Stepwise mutation of a nanobody against a DUF1330 domain-containing protein

The target was a bacterial DUF1330 domain-containing protein.

Target sequence: MNKGYWVVAYRSISDESALKTYGELAGAAIAANGGTLLVRTTGGLEVHEAGLKQRTVVVEFPSFEQAQRTYASDAYQAALRALGTAAERDFRIVEGVDQ

Starting nanobody, numbered sequentially along the chain: ELQLVESGGGLVQAGGSLTVSCAASGSTSSIIWMGWSRQAPGKERELVAEIFRGGKTFYADTVKGRFTISRDNAKNTLYLQMNSLKPEDTAMYYCAAIELLGGYFKGKWYWGQGTQVTVSG

The predicted pose of the binder on its target:
Amino acid sequence: MNKGYWVVAYRSISDESALKTYGELAGAAIAANGGTLLVRTTGGLEVHEAGLKQRTVVVEFPSFEQAQRTYASDAYQAALRALGTAAERDFRIVEGVDQ
Amino acid sequence: ELQLVESGGGLVQAGGSLTVSCAASGSTSSIIWMGWSRQAPGKERELVAEIFRGGKTFYADTVKGRFTISRDNAKNTLYLQMNSLKPEDTAMYYCAAIELLGGYFKGKWYWGQGTQVTVSG
């Protein structure tokens, strides 16, 4: 079973308080659905080409289907409502390679 | 372990009002979100109203202007005031909460057993 991933590159953040609330709720949703946080930019970030010097998040799930289900879950949708317009993001849900 | 118990459901005539309550007990200090969902027979469960730790609220379009969610932190009780009730509001109403368990990425979702609201006429 190939893993599933959220690959999230932030473009801008306009409300840090809303982002903090989003992060707490998103974290709960991720944990409830078997997700593992692999990357959350805290220091090292190197940018090339069209990349932006902005927060980058990678979450791993047991499968692509679980990554999709977690995004659609009541818990994560609550997190998105808390986020509102506080950030612009490139949000991708992708299937991992064979393990 | 957080426990949620709903009460206050019952039979009410169309146009009437009703308040349902949800008492939270156990470890309530880390609740970051609470909400009311409802499920009518043969239909999917739908979120009706929610309240975030900071007090921000959202409502489903179908109840906006008629329903009001509120939370009494001293009593650890969530309320849903339902006004101008319609037969289509008939459903089992469920309380839900999200608790942070010791930090980010350690959280748990809880549901109550539900309370029946029936709107006649």
């Amino acid at each position: 079973m190939n893993k599933g991933y959220w690959v999230v590159a932030y473009r801008s953040i306009s409300d840090e308080s809303a982002l903090k609330t989003y992060g707490e709720l998103a974290g709960a949703a991720i944990a409830a659905n078997g997700g593992t946080l692999l990357v959350r930019t805290t220091g090292g970030l190197e940018v090339h080409e069209a990349g932006l010097k902005q927060r980058t998040v990678v979450v791993e799930f047991p499968s692509f289907e679980q990554a999709q289900r977690t995004y659609a879950s009541d818990a994560y949708q609550a997190a998105l409502r808390a986020l509102g317009t506080a950030a612009e993001r490139d949000f991708r849900i992708v299937e991992g390679v064979d393990q | 372990e957080l426990q949620l118990v709903e009460s206050g459901g019952g039979l009410v005539q169309a146009g009437g009002s009703l308040t349902v309550s949800c008492a939270a007990s156990g470890s309530t200090s880390s609740i970051i979100w609470m909400g009311w969902s409802r499920q009518a027979p043969g239909k999917e469960r739908e979120l009706v109203a929610e309240i975030f730790r900071g007090g921000k609220t959202f409502y489903a379009d179908t109840v906006k202007g008629r329903f009001t969610i509120s939370r009494d932190n001293a009593k650890n009780t969530l309320y849903l005031q339902m006004n101008s009730l319609k037969p289509e509001d008939t459903a089992m109403y469920y309380c839900a909460a999200i608790e942070l368990l010791g930090g980010y990425f350690k959280g748990k979702w809880y549901w109550g057993q539900g309370t029946q609201v029936t709107v006649s006429g």

Every structure and binding outcome here was predicted by computation, and none was measured.

Step 1 tried I32R/F105I, and predicted affinity fell far below the baseline, the starting nanobody. Ile32 in CDR1 had rested against target Glu24 and Leu25, and Phe105 in CDR3 against target Gly27, Ile30 and Leu37. The variant could not be placed reliably. A charge beside the target's leucine, or the loss of the aromatic ring, may have been responsible.

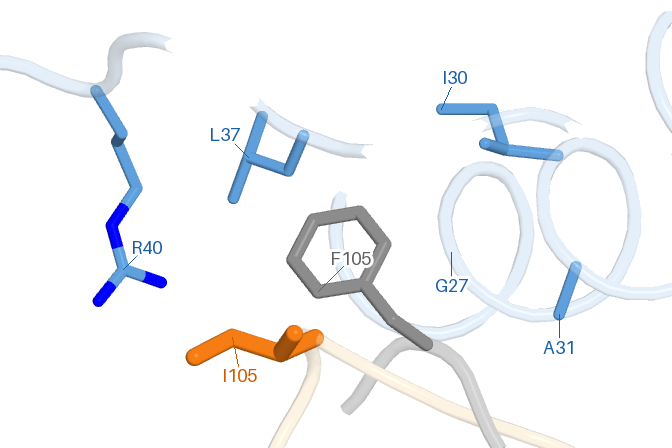
F105I near target Gly27, Ile30 and Leu37, with the old side chain in gray, the new one in orange and target residues in blue. Throughout, dashed lines are the polar contacts of just the one model drawn; a bond that most other predictions lack is treated as absent in the text.

Step 2, E50Y/R53W/Y104N/W109Y: a much worse predicted binder. In the baseline, CDR2 residues Glu50 and Arg53 formed salt bridges with target Arg81 and Glu24, respectively. In CDR3, Tyr104 lay against target Arg40, and Trp109 against target Asp74 and Ala75. No dependable binding mode emerged. Neutral aromatics cannot replace either charge pair, which offered a plausible explanation.

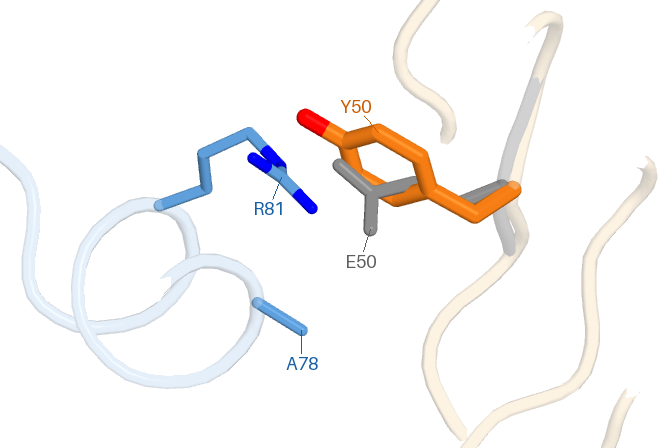
E50Y near target Ala78 and Arg81, with the variant laid onto the baseline pose.

The takeaway for T28V/Y104S/F105W in step 3 was that predicted binding held steady. Position 28 in CDR1 had no lasting contact with either side chain. Binder Ser104 only grazed target Gly23, Glu24 and Arg40, while Trp105 kept the phenylalanine's partners, and binder Ile98 lost its contact with target Ala75. The tyrosine's packing on target Arg40 appeared dispensable in this setting. The mutations were not kept.

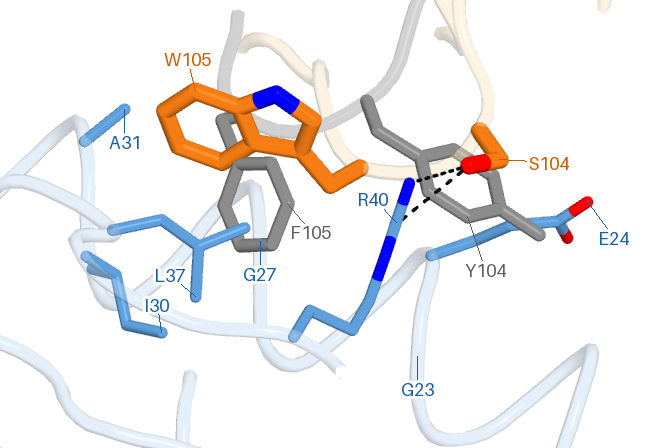
F105W and Y104S near target Glu24, Gly27, Ile30, Leu37 and Arg40.

In step 4, the W33I/Y104P change seemed to hurt predicted binding badly. Trp33 in CDR1 had covered target Leu25 and Ala78, and binder Tyr104 had leaned on target Arg40. A smaller hydrophobe and a more constrained CDR3 backbone may have upset the fit, but the variant's placement was too uncertain to tell.

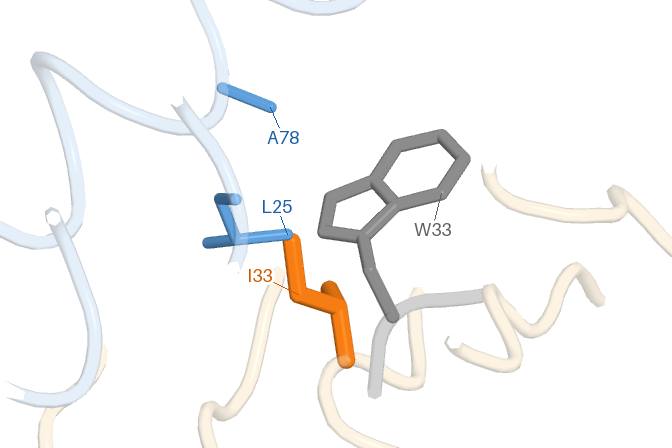
W33I near target Leu25 and Ala78.

The R53W/G107K variant of step 5 was predicted to bind the target far worse. It removed the binder charge that paired with target Glu24 and put a long cationic chain in CDR3, where Gly107 had skimmed target Ala28 and Ala31. No trustworthy complex resulted. Both the missing salt bridge and a lysine facing alanines were plausible costs.

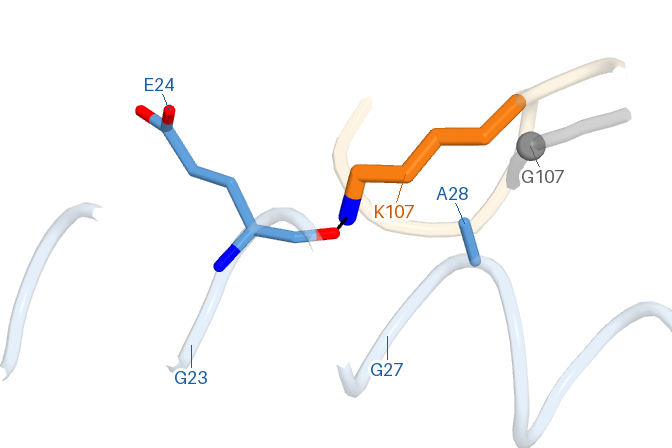
G107K near target Gly23, Glu24, Gly27 and Ala28.

For I32N/E50Y in step 6, predicted affinity was severely compromised. A polar amide replaced the binder isoleucine beside target Glu24 and Leu25, and tyrosine replaced the acid that paired with target Arg81. The variant found no convincing orientation. Both positions had featured in earlier large losses, though neither had been changed alone.

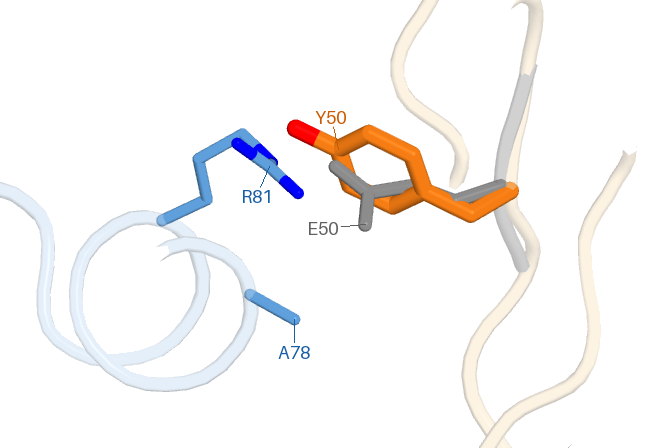
E50Y beside target Ala78 and Arg81, with the variant superimposed on the baseline pose.

Step 7, K56F/F58Y: a worse predicted binder. In CDR2, Lys56 had brushed target Arg81, whereas Phe56 made no stable contact. Binder Tyr58 preserved the ring's packing on Arg81 and added a hydrogen bond to that residue's backbone. These contacts did not readily explain the decline, and the extra hydrogen bond brought no net gain.

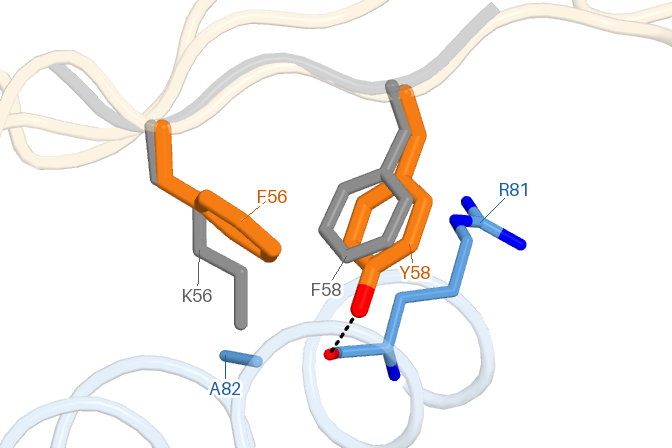
F58Y and K56F near target Arg81 and Ala82.

The takeaway for F52K/F58Y/F105V in step 8 was that modelled binding deteriorated sharply. Phe52 in CDR2 had sat among target Leu25, Ala78, Arg81 and Ala82. Lysine would bring a positive charge into that largely nonpolar patch, next to an arginine. This was a likely liability, but the binder's ring at 105 was also gone and the complex could not be modelled with confidence.

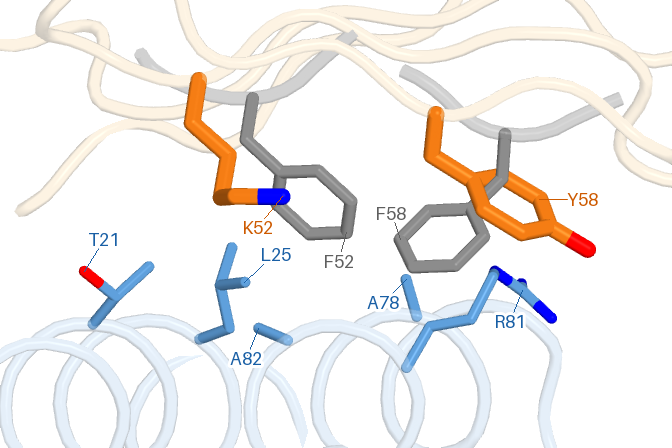
F52K and F58Y near target Leu25, Ala78, Arg81 and Ala82.

In step 9, the F52Y/R53K/W109Y change seemed to do little to predicted binding. Binder Tyr52 still lay against target Leu25 and Ala82, and exchanged packing on Ala78 and Arg81 for a hydrogen bond to the Ala78 backbone. Binder Lys53 kept the salt bridge with target Glu24, and Tyr109 stayed on target Asp74 and Ala75. Conserving ring character and charge apparently preserved the fit. The baseline stayed as it was.

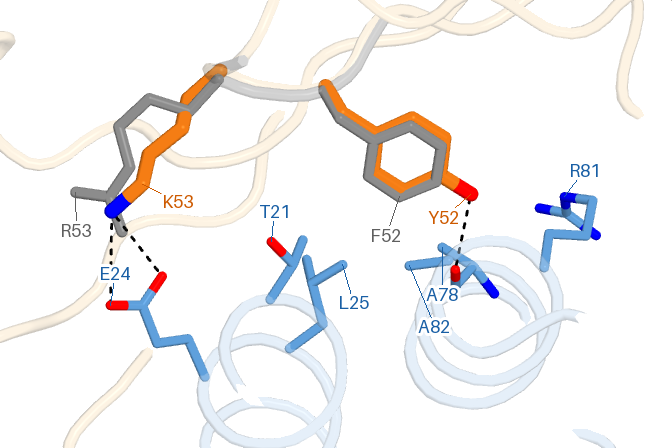
F52Y and R53K near target Glu24, Leu25, Ala78 and Ala82.

The F58Y/G103D/F105W variant of step 10 was predicted to bind about as well as the baseline and was not kept. Binder Tyr58 again hydrogen-bonded to the backbone of target Arg81, and position 103 in CDR3 remained without a steady partner. Binder Trp105 kept target Leu37 but traded Gly27 and Ile30 for Gly23 and Arg40. Tolerance of Tyr58 here hinted that K56F had contributed to the loss in step 7.

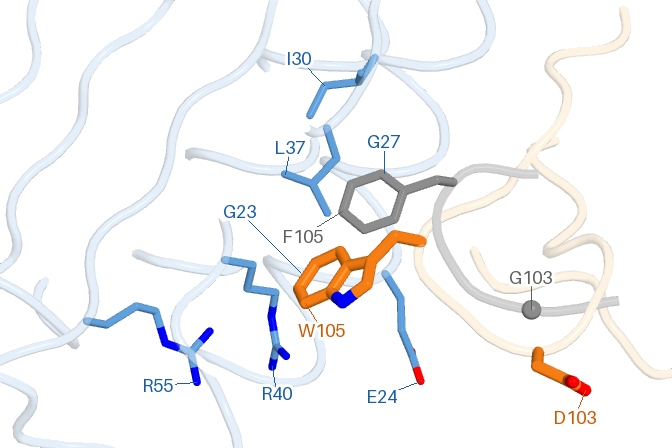
F105W and G103D with target Gly23, Gly27, Ile30, Leu37 and Arg40.

For G54D/G107M in step 11, predicted affinity improved. Met107 in CDR3 settled against target Ala28 and Ala75, where glycine had offered only faint contact with Ala28 and Ala31. Position 54 in CDR2, previously unengaged, now lightly touched target Thr21. Binder Trp33 lost its packing on target Leu25, as did Phe105 on target Gly27 and Ile30. A flexible hydrophobe suits the shallow surface left by helical alanines, so methionine may have helped, although the two mutations were not separated. This variant became the baseline.

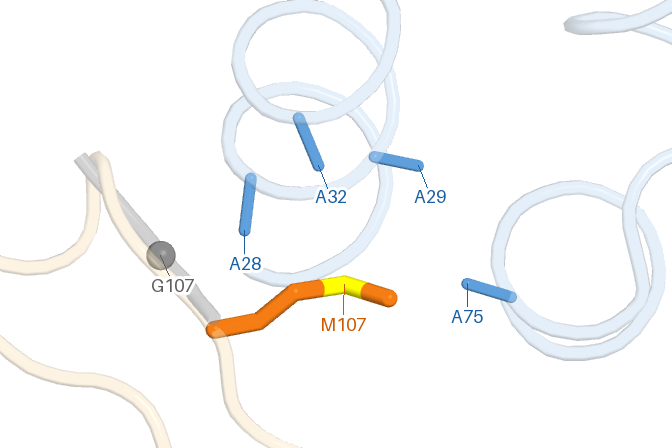
G107M near target Ala28, Ala29, Ala32 and Ala75.

Step 12, I32P/R53L/I98M/F105R: a far worse predicted binder. In the new baseline, binder Ile32 and Ile98 both lay against target Leu25, Arg53 paired with target Glu24, and Phe105 only skimmed target Ala28 and Ala31. The variant had no reliable placement. Proline could have distorted CDR1, and leucine could not sustain the salt bridge.

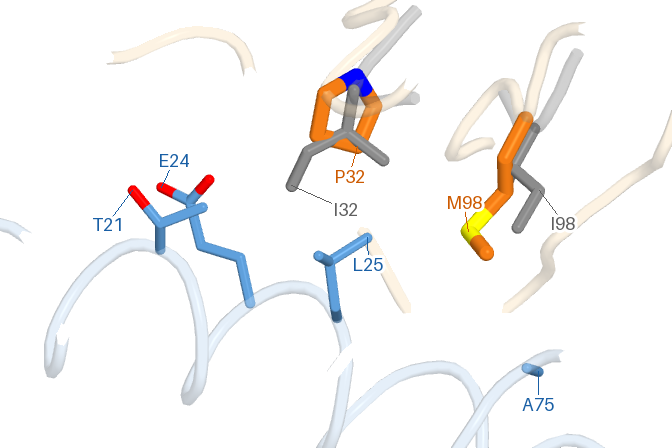
I32P and I98M near target Thr21, Glu24, Leu25 and Ala75.

The takeaway for D54N/F58Y/M107S in step 13 was that predicted binding deteriorated. Binder Ser107 still met target Ala28 but no longer reached Ala75. Binder Asn54 lost the light touch on target Thr21, and Tyr58 stayed against target Arg81. Packing returned between binder Trp33, Tyr104 and Phe105 and target Leu25, Arg40 and Ile30, respectively, without making up the difference. The result fitted a role for methionine's reach, but position 54 had again changed alongside it.

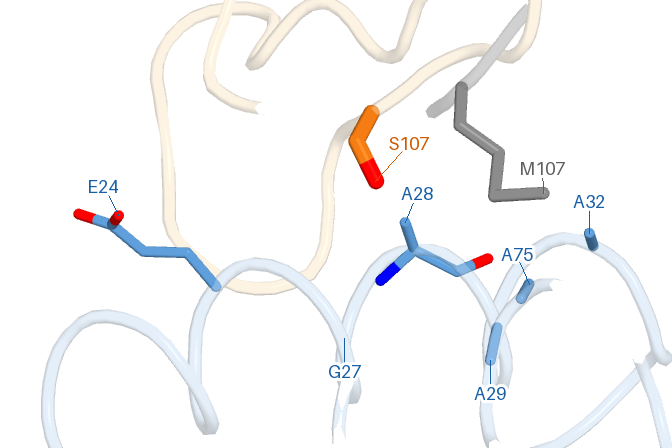
M107S near target Ala28, Ala29, Ala32 and Ala75.

In step 14, the W33Q/E50D/F52V/L100R change seemed to hurt predicted binding. Binder Gln33 hydrogen-bonded to the backbone of target Ala78, and Asp50 kept the salt bridge with target Arg81. In CDR3, Arg100 replaced leucine's packing on target Glu24 with a salt bridge, while binder Ile32 lost its own contact there. Binder Val52 reached only target Ala82, giving up Leu25 and Ala78. Losing the aromatic cover may have outweighed the new polar bonds and some packing gained elsewhere.

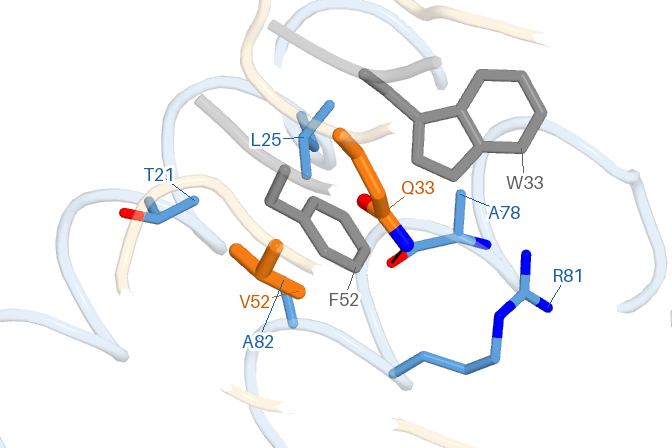
F52V and W33Q near target Leu25, Ala78, Arg81 and Ala82.

The F58W/Y104G variant of step 15 was predicted to bind the target worse. Binder Trp58 lay against target Arg81 as phenylalanine had, and Lys56 gained a salt bridge with target Asp15. Binder Tyr104 had only grazed target Glu24 and Ala28, and glycine still grazed Ala28. The contacts did not account for the loss, though a looser CDR3 was one possibility.

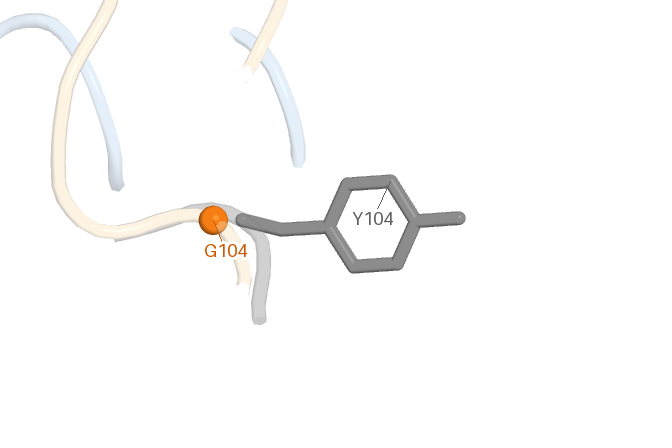
Y104G, with no target residue close enough to be drawn.

For W33I/F58W/Y104P/K108R in step 16, predicted affinity improved. Binder Ile33 packed against target Leu25, whereas the baseline tryptophan had only brushed Ala78. Binder Trp58 stayed on target Arg81, joined by framework Leu47. In CDR3, Pro104 lightly touched target Ala31, and position 108 remained unengaged. Binder Asp54 gained a hydrogen bond to target Ser17, and Lys56 a salt bridge with target Asp15. Binder Phe52, Ile98 and Trp109 lost packing on target Ala78, Leu25 and Asp74, respectively.

This variant became the baseline. W33I/Y104P had been very costly on the starting design, so its effect appeared to depend on the surrounding sequence, which now also carried Asp54, Trp58, Met107 and Arg108.

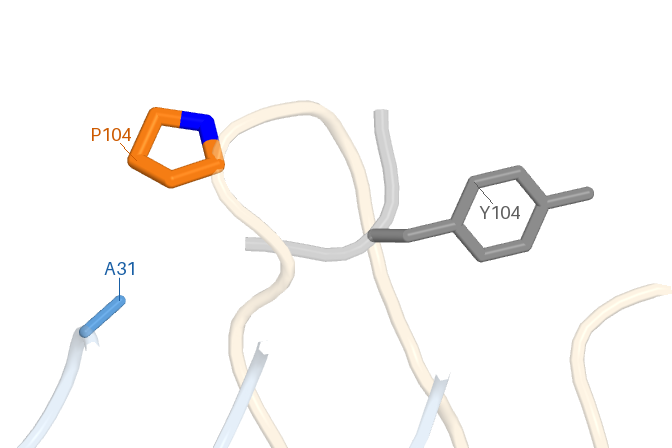
Y104P near target Ala31, with the previous binder laid onto the new pose.

Step 17, F105D/K106Q/W109T: a better predicted binder. All three mutations lay in CDR3. Asp105 gave up the phenylalanine's contact with target Ala28, while Gln106 settled along target Ala28, Ala31 and Ala32, where lysine had made no lasting contact. Binder position 109 had no steady partner before or after. An uncharged glutamine may lie more comfortably on an alanine-rich helix, but its share of the gain was not isolated. All three mutations were kept.

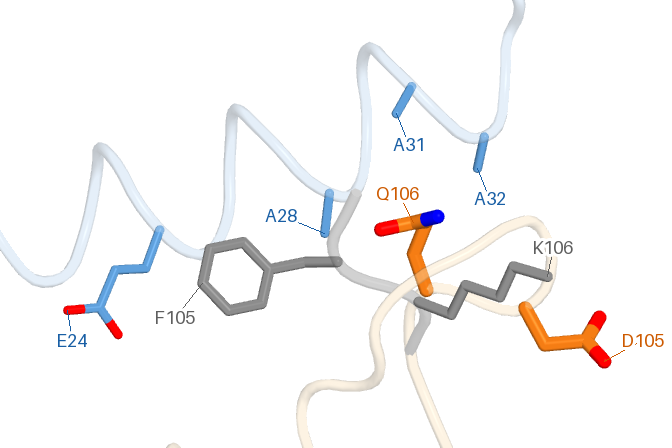
K106Q and F105D near target Glu24, Ala28, Ala31 and Ala32.

The best design combined steps 11, 16 and 17 as W33I/G54D/F58W/Y104P/F105D/K106Q/G107M/K108R/W109T. It was predicted to bind far better than the starting nanobody, with a confidently modelled interface.

Final sequence: ELQLVESGGGLVQAGGSLTVSCAASGSTSSIIIMGWSRQAPGKERELVAEIFRDGKTWYADTVKGRFTISRDNAKNTLYLQMNSLKPEDTAMYYCAAIELLGGPDQMRTYWGQGTQVTVSG

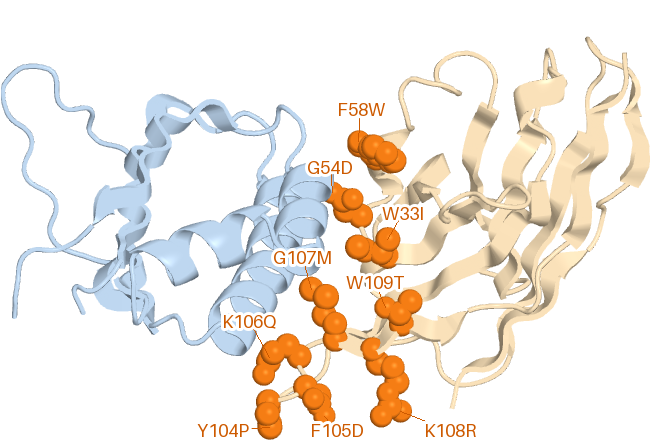
The whole final complex, with the target in pale blue, the binder in pale orange and side chains that differ from the start as orange spheres.

The predictions favored a binder that covered the target's nonpolar helical surface and paired with the charges around it. Binder Ile32, Ile33, Phe52 and Met107 converged on target Leu25. The long, nonpolar Met107 also spanned target Ala28 and Ala75, and the neutral Gln106 covered target Ala28, Ala31 and Ala32. Target Arg81 was met by an acid at binder position 50, an aromatic ring at 58 and Leu47. Target Glu24 was met by Leu100 and a positive residue at 53, either arginine or lysine. Binder Asp54 and Lys56 added polar links to target Ser17 and the loop residue Asp15.

The predictions disfavored variants with a charged or polar residue or proline at binder position 32, an uncharged residue at 50 or 53, no aromatic ring at 52, or lysine or serine at 107. Each of these came with other mutations, so the individual preferences were inferences. The original aromatics at 33, 104, 105 and 109 were replaceable in a suitable background. Overall, the predictions favored keeping the hydrophobic cover on target Leu25 and the salt bridges to Glu24 and Arg81, then extending uncharged CDR3 side chains over the target's alanines.